The target is thioredoxin-1 from Pirellulaceae: MTDTPMHRPVANFSPSSPPVTSDTIADVLTAHPIVIVHFWAVWNGVDPPMDSRLTEIRDRLPDSVHFTSCNIDDPSCFDFAKSVGVLNIPWLSVFVGGQHAGNICGLRDINPLATELLELITRGDASADSPVA

The starting design is a 90-residue minibinder: MESFEEKLEKLKELVLKNAEKLLKKQLKESILSDEDEVYLFLYSLYYSYAYIEMRYFKEEYPGKMSEEEFEKNVEELIEKFEEKFKDYFQ

A model of the two together, with the target as the first chain:
């Protein structure tokens, strides 16, 4: 057994946000104008800090943002994770008006995290509201 | 006539090559002020990359790789990453 230097996963860790699967993601995207999906696994010791930082910055994001989580180690999530193109975790995907606005691939300090999420939300919202001339 | 074993070896080579590109990209883009956290994140990066790519590969060829073989293949990739990239962590 290899003793990896990564901090060990907390037994029973799961994100604070409700789960989503390949079968439920469409309903979630229909129900919420802005969705942030946290892709995670129990064996990944940097997913707990990502979850904590999302919780801490929630008040800096629009109130309409819906947080959800997708366990990449769960077969019910494989099709969705693959369709997004998830390559590594922690991974965040932002959806605005049901459209994929972008990703944050990897861990960030709190302030850059908030800045990058707001940029993706703003870019997605501007695209959705652009009038056709 | 490419065998399953040849496909697996090609995947391992590709994952190792792309992991270096991904590592260098993340070192440039990462805004993490805590050096211990950078270390943990970099290990998470290529561990999860190896794990996820091997899981997608196993799923693509049902019945060709047991869960035990999957774990050994991921461990092999991790050992190669650690050897190849040890200077990043020294």
């Amino acid at each position: 057994m290899t003793d990896t230097p990564m901090h060990r996963p907390v037994a029973n860790f799961s994100p604070s946000s409700p789960p989503v699967t390949s079968d439920t993601i469409a309903d979630v995207l229909t129900a919420h104008p802005i969705v942030i999906v946290h892709f995670w696994a129990v064996w990944n010791g940097v997913d707990p800090p990502m979850d904590s930082r999302l919780t801490e910055i929630r008040d800096r994001l629009p109130d309409s943002v819906h947080f959800t989580s997708c366990n990449i180690d769960d077969p019910s999530c494989f099709d969705f994770a693959k369709s997004v193109g998830v390559l590594n975790i922690p991974w965040l995907s932002v959806f605005v008006g049901g459209q994929h606005a972008g990703n944050i691939c990897g861990l960030r300090d709190i302030n850059p995290l908030a800045t990058e999420l707001l940029e993706l939300i703003t870019r997605g919202d501007a695209s959705a509201d652009s009038p056709v001339a | 006539m490419e065998s399953f074993e040849e496909k697996l070896e090609k995947l391992k080579e590709l994952v190792l090559k792309n992991a270096e590109k991904l590592l260098k990209k993340q070192l440039k883009e990462s805004i993490l002020s805590d050096e211990d956290e950078v270390y943990l994140f970099l290990y998470s990066l290529y561990y999860s990359y190896a794990y996820i790519e091997m899981r997608y590969f196993k799923e693509e060829y049902p019945g060709k790789m047991s869960e035990e073989e999957f774990e050994k293949n991921v461990e092999e990739l991790i050992e190669k990453f650690e050897e190849k990239f040890k200077d990043y962590f020294q």

The binder's second helix lies across target loops bearing Trp43, Asn44, Ile72, Asp73 and Val86 to Ile89, and reaches the target's helical residues Arg53, Phe78 and Lys82. The binder's first helix and the loop after it meet the target from Cys105 to Asp109. All structures and binding effects here come from computation, not measurement. Each variant is built on the running best, initially the starting design, and compared with it.

## Variant 1: I52W

Problem: Does I52W weaken predicted binding?

Solution: Yes, greatly, so it is dropped. Ile52, in the binder's second helix, rests against target Ile72 and Asn88. Tryptophan keeps Ile72 but trades Asn88 for Phe78. Binder Tyr56 also gains Phe78, while binder Tyr51 stops packing against target Asp73. The large ring probably crowds the site and displaces its neighbours.

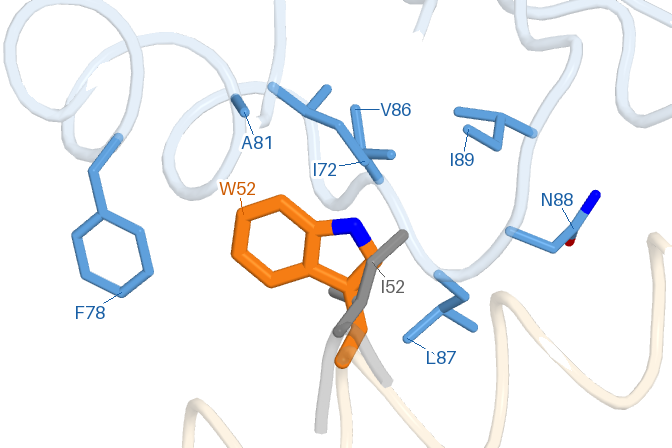
I52W near target Ile72, Phe78 and Asn88, with the old side chain gray, the new one orange and target residues blue. Only one of the repeated predictions is pictured each time, with dashes for its possible hydrogen bonds; the text goes by what most predictions agree on, which may be fewer bonds.

## Variant 2: S48D

Problem: Which predicted bin fits S48D: stronger binder, weaker binder or no change?

Solution: Much weaker binder, and it is discarded. Ser48, on the second helix, nestles among target Trp43, Asn88 and Ile89 and hydrogen-bonds to the Ile89 backbone. With aspartate, the binder cannot be placed reliably. A larger, charged group is likely hard to bury here.

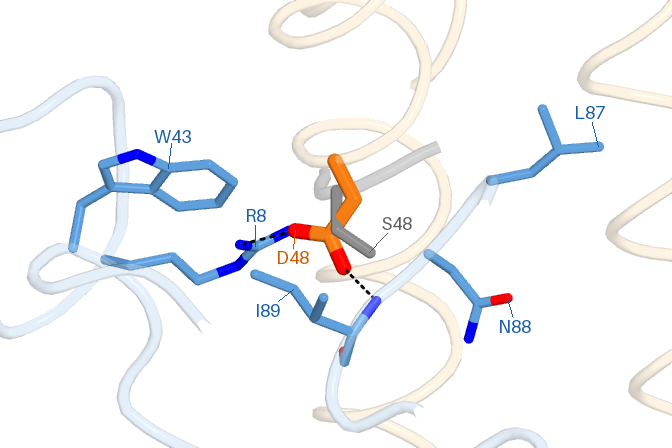
S48D with target Trp43, Asn88 and Ile89.

## Variant 3: S48W

Problem: Can S48W be regarded as beneficial for predicted engagement of the target?

Solution: No, it is highly detrimental, so serine stays. Again no trustworthy bound arrangement emerges. Tryptophan is uncharged, so charge alone cannot explain both results. The space beside target Trp43 and Ile89 seems to need a small side chain, perhaps the hydroxyl itself.

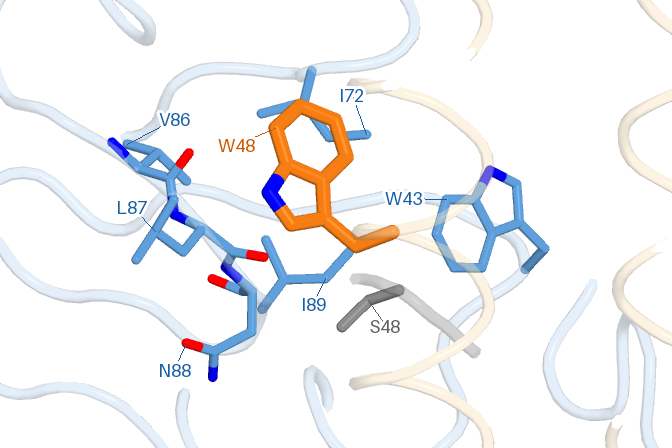
S48W with target Trp43, Asn88 and Ile89.

## Variant 4: L40E

Problem: Is L40E expected to weaken binding?

Solution: No, predicted binding looks unaffected, and the running best stands. Leu40, on the second helix, only grazes target Pro5, Met6 and Val46, and glutamate just brushes Val46. With little greasy contact to lose, this position apparently tolerates a charge.

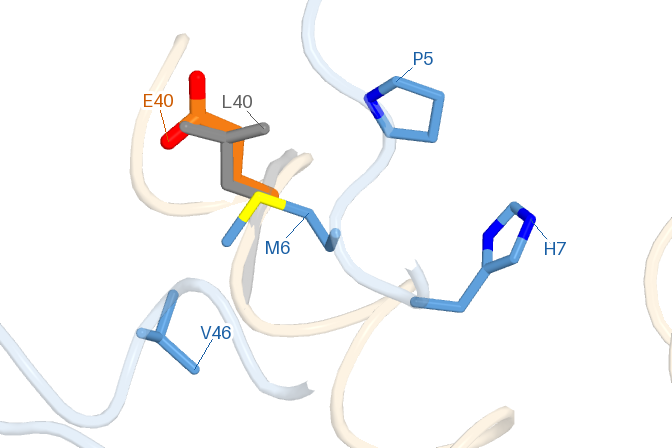
L40E with target Pro5, Met6 and Val46.

## Variant 5: S33D

Problem: Does the prediction sort S33D as a stronger binder, a weaker binder or no change?

Solution: Weaker binder, so it is set aside. Ser33, in the binder's loop, hydrogen-bonds to target Asp109 through both backbone and side chain. Aspartate keeps only the backbone bond and brings its negative charge close to that of Asp109. Replacing a donor with a repelling group plausibly explains the loss.

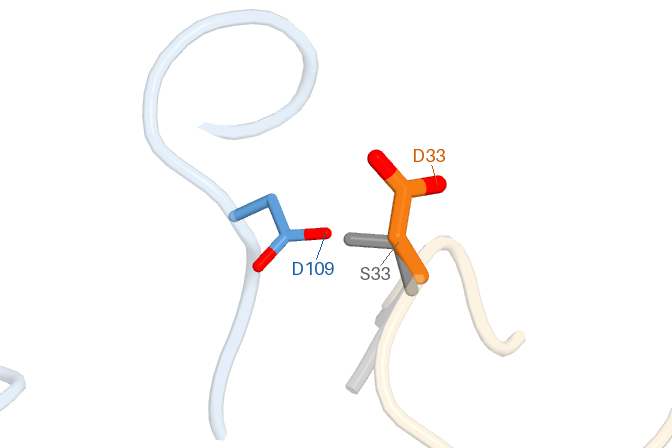
S33D with target Asp109.

## Variant 6: S44V

Problem: Is S44V predicted to benefit engagement of the target?

Solution: No, it is detrimental and is not kept. Ser44, on the second helix, hydrogen-bonds to the target's Asn44 and Ile89 backbone. Valine has no hydroxyl and merely leans on target Asn44 and Val46. That packing seems a poor exchange for the polar bonds.

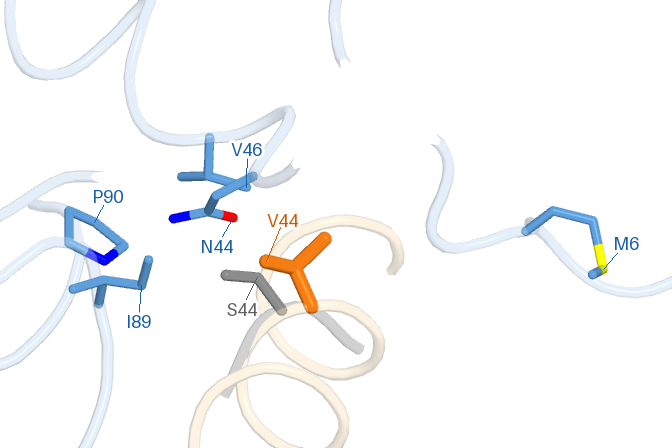
S44V with target Asn44, Val46 and Ile89.

## Variant 7: L32Y

Problem: Does L32Y weaken modelled binding?

Solution: Yes, it does, so leucine stays. In the binder's loop, Leu32 lies against target Leu107, Arg108 and Asp109, whereas tyrosine finds no lasting contact. Binder Ile31 and Ser33 also lose their backbone hydrogen bonds to Asp109, although binder Ile52 gains target Leu87. The longer ring probably fits badly and unseats the loop.

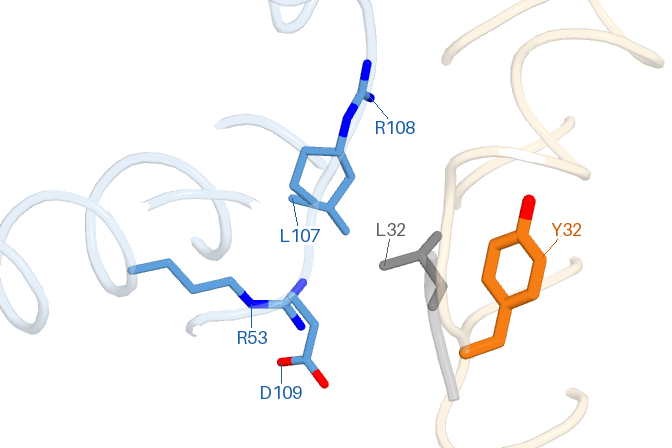
L32Y with target Leu107, Arg108 and Asp109.

## Variant 8: Y49H

Problem: In which predicted bin does Y49H belong: stronger, weaker or no change?

Solution: No change, and it is not adopted. Tyr49, on the second helix, packs against target Leu87, while histidine hydrogen-bonds to that residue's backbone. Binder Gln26 meanwhile loses its bond to the target's Cys105 backbone. The gains and losses may roughly cancel.

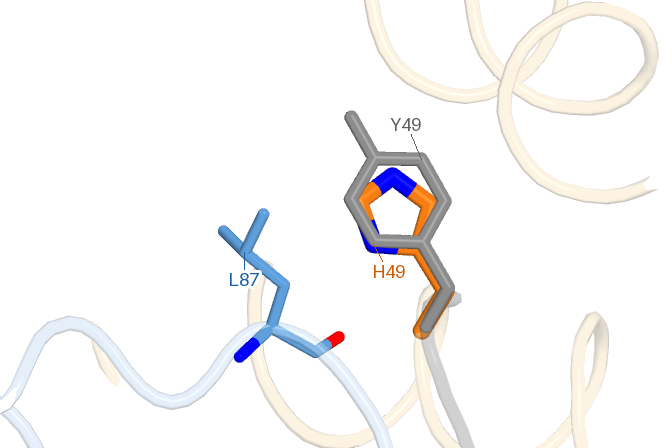
Y49H with target Leu87.

## Variant 9: Y39K

Problem: Can Y39K be expected to benefit engagement of the target?

Solution: Yes, it is predicted to be beneficial and becomes the running best. Tyr39, early in the second helix, rests on target Pro5, while lysine holds no persistent contact. Elsewhere, binder Ser30 gains a hydrogen bond to the target's Leu107 backbone. Releasing Pro5 may let the binder settle differently, but the contacts do not establish the cause.

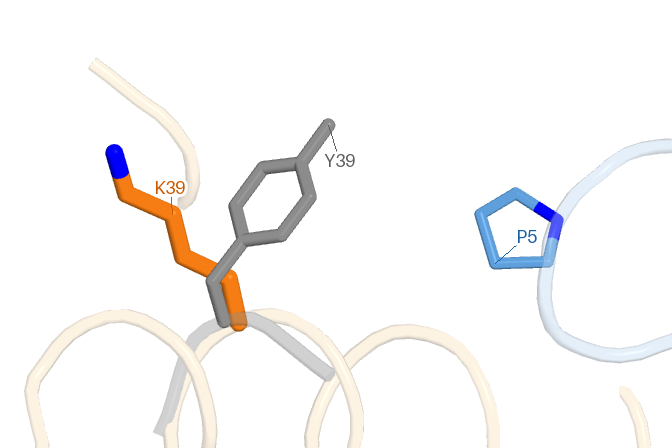
Y39K with target Pro5.

## Variant 10: I52Y

Problem: Does I52Y weaken computed binding?

Solution: Yes, greatly, and it is dropped. In the running best, Ile52 touches target Ile72, Val86 and Asn88. Tyrosine retains only Ile72 and adds a hydrogen bond to target Asp73. Binder Gln26, Tyr51 and Arg55 lose their packing on target Cys105, Asp73 and Phe78, respectively. As with tryptophan, an aromatic ring seems too bulky, even with a new polar bond.

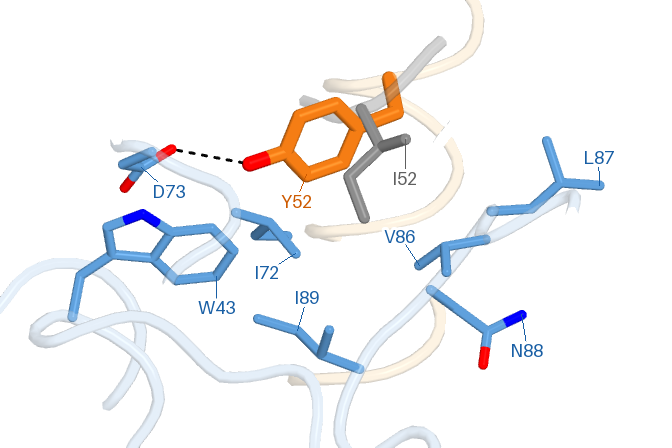
I52Y with target Ile72, Asp73, Val86 and Asn88.

## Variant 11: Q26F

Problem: Is Q26F predicted to give a stronger binder, a weaker binder or no change?

Solution: No change, so glutamine stays. Gln26, on the first helix, touches target Cys105 and hydrogen-bonds to its backbone, while phenylalanine only skims target Leu107. Binder Ser30 loses its Leu107 bond, and binder Ile31 shifts from target Pro112 to Arg108. These contacts appear dispensable or replaceable.

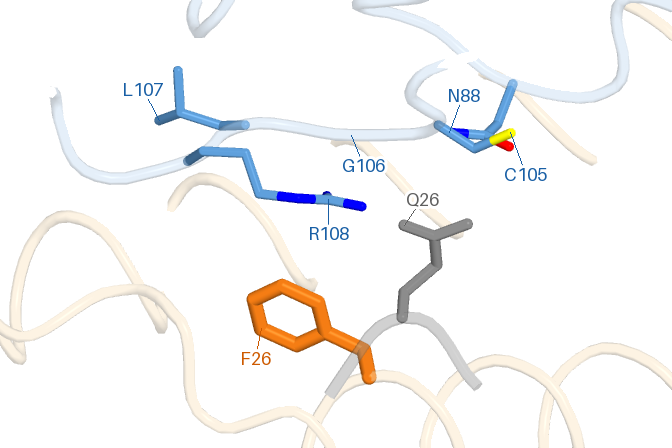
Q26F with target Cys105, Leu107 and Arg108.

## Variant 12: R55A

Problem: Does R55A count as beneficial for modelled engagement of the target?

Solution: No, it is inconsequential and is not kept. Arg55, on the second helix, packs against target Phe78, and alanine still reaches that ring. Farther away, binder Leu32 loses contact with target Asp109. Arginine's length and charge seem to add little.

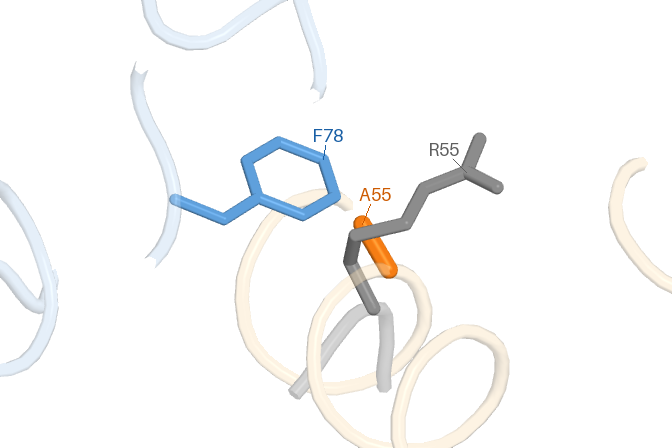
R55A with target Phe78.

## Variant 13: L45H

Problem: Is L45H predicted to weaken binding?

Solution: Yes, so it is discarded. Leu45, on the second helix, packs against target Asn88, and histidine hydrogen-bonds to it instead. Binder Gln26 switches its bond from target Cys105 to Asn88, and binder Leu22 gains target Leu87, but binder Phe41 loses target Leu107. The new contacts probably fail to repay the disturbed nonpolar packing.

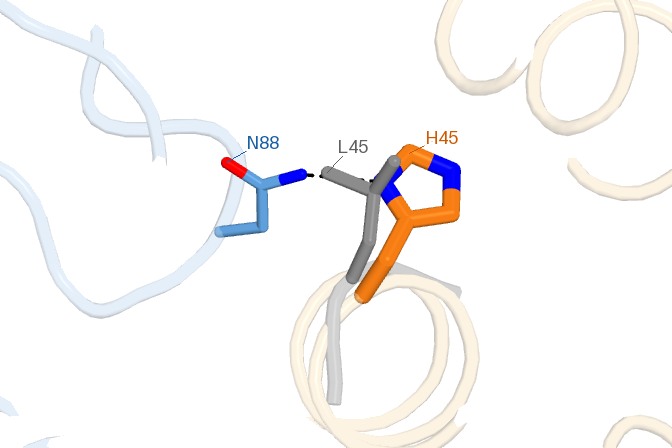
L45H with target Asn88.

## Variant 14: E37Q

Problem: Where does the prediction place E37Q: stronger, weaker or no change?

Solution: Weaker binder, so glutamate stays. Glu37, on the second helix, forms a salt bridge with target Arg53 and touches Leu107, though it lies near the like-charged Asp109. Neutral glutamine keeps only a hydrogen bond to Arg53. The salt bridge and packing apparently outweigh the repulsion.

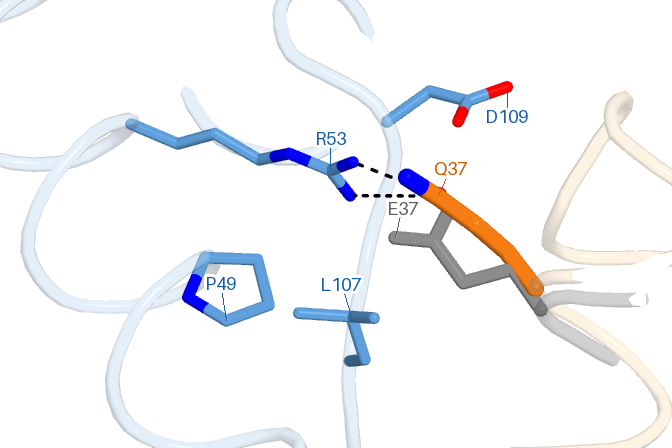
E37Q with target Arg53, Leu107 and Asp109.

## Variant 15: S48W

Problem: With Y39K present, can S48W be regarded as beneficial for predicted engagement?

Solution: No, it is again highly detrimental and is dropped. Ser48 still fits among target Trp43, Asn88 and Ile89 and bonds to the Ile89 backbone, while tryptophan leaves the binder's position uncertain. Y39K appears to create no extra room here.

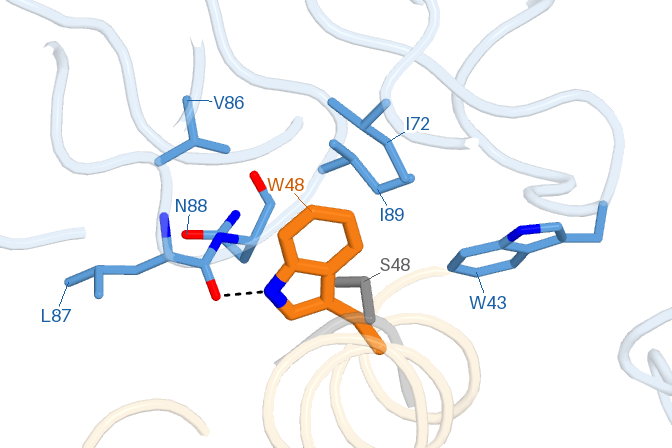
S48W with target Trp43, Ile72, Asn88 and Ile89.

## Variant 16: E29Q

Problem: Does E29Q weaken predicted binding?

Solution: No, it looks unaffected, and the running best stands. Glu29, at the end of the first helix, makes only glancing contact with target Arg108 and Glu116, and glutamine makes no consistent contact. In this arrangement the charge seems to contribute little.

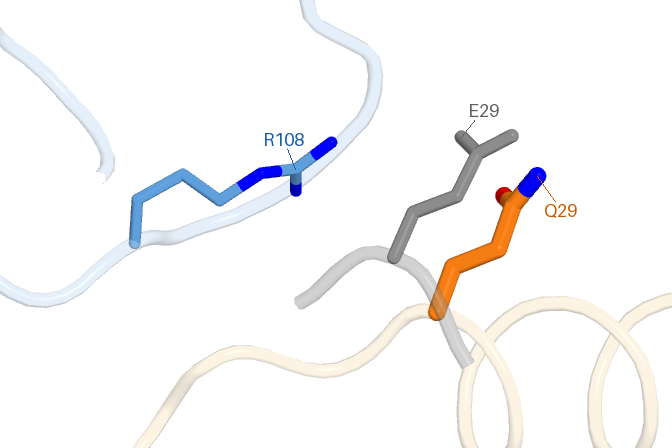
E29Q with target Arg108.

## Variant 17: I31G

Problem: Which predicted bin suits I31G: stronger binder, weaker binder or no change?

Solution: Stronger binder, making Y39K+I31G the running best. Ile31, in the loop, packs against target Pro112 and shares a backbone hydrogen bond with Asp109. Glycine hardly touches either. Binder Ser30 takes over the Asp109 backbone bond and gives up target Leu107, while binder Glu29 gains a salt bridge with target Arg108. Binder Leu32 leaves Arg108, and binder Gln26 moves its bond from target Cys105 to Asn88. Glycine's flexibility may let the loop settle into a better fit.

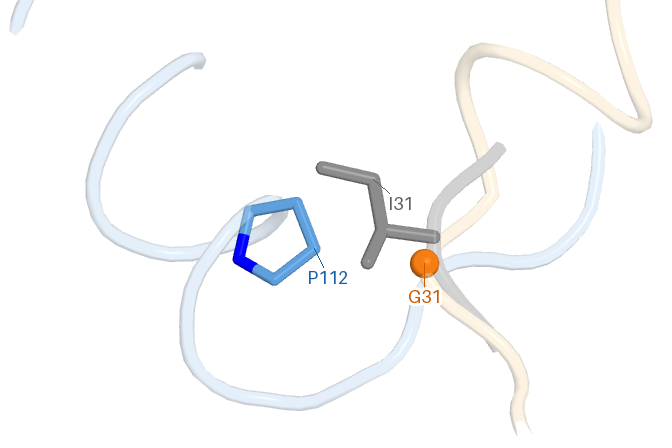
I31G with target Pro112.

## Variant 18: R55L

Problem: Can R55L be regarded as beneficial for computed engagement of the target?

Solution: No, it is inconsequential, so arginine stays. Whereas Arg55 rests on target Phe78, leucine only brushes Phe78 and Ile72, and binder Ile52 gains target Val86. Together with R55A, this suggests a tolerant position.

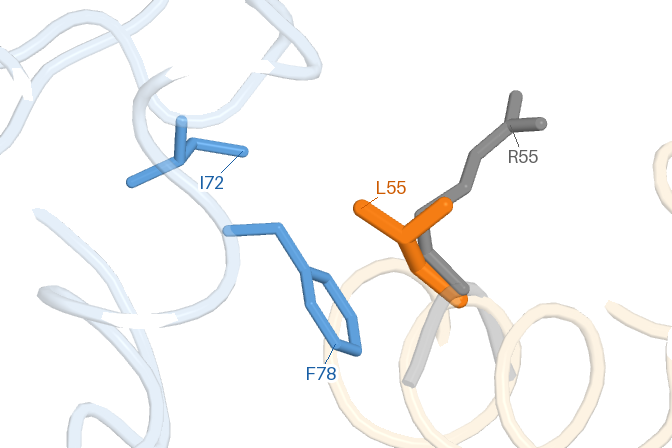
R55L with target Ile72 and Phe78.

## What the target wants

The best design overall is Y39K+I31G, predicted to bind far better than the start, with a confidently modelled interface: MESFEEKLEKLKELVLKNAEKLLKKQLKESGLSDEDEVKLFLYSLYYSYAYIEMRYFKEEYPGKMSEEEFEKNVEELIEKFEEKFKDYFQ

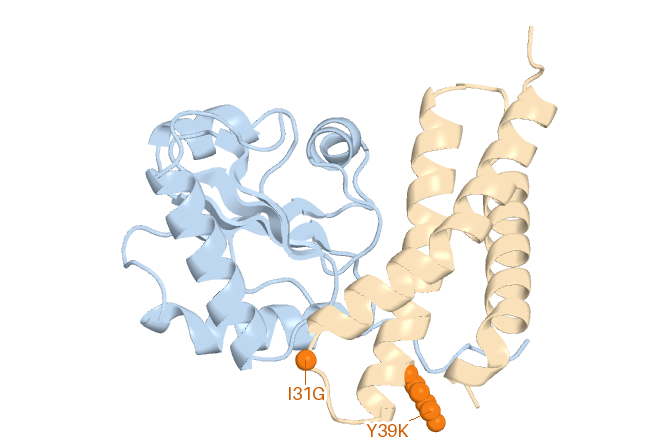
The final complex, with the target pale blue, the binder pale orange and the side chains that differ from the start as orange spheres.

The predictions favor small hydroxyl side chains at the centre of the binder's second helix, where Ser44 and Ser48 bond to the target's Ile89 backbone. They favor compact aliphatic residues at binder positions 52, against target Ile72 and Asn88, and 32, against target Leu107. Binder Glu37 supplies the preferred negative charge opposite target Arg53, and leucine does better than histidine at binder position 45. Binder Phe41, Tyr47, Tyr51 and Tyr56 add aromatic contacts, but their importance is untested.

At the edges, the predictions favor lysine at binder position 39 and glycine at 31, although each gives up direct contact. Binder positions 26, 29, 40, 49 and 55 tolerate the changes tried, but Glu29 is tested only before its salt bridge forms.

The predictions argue most strongly against bulk or negative charge at binder position 48 and aromatic rings at 52. They also disfavor tyrosine at 32, valine at 44, and aspartate at 33 beside target Asp109.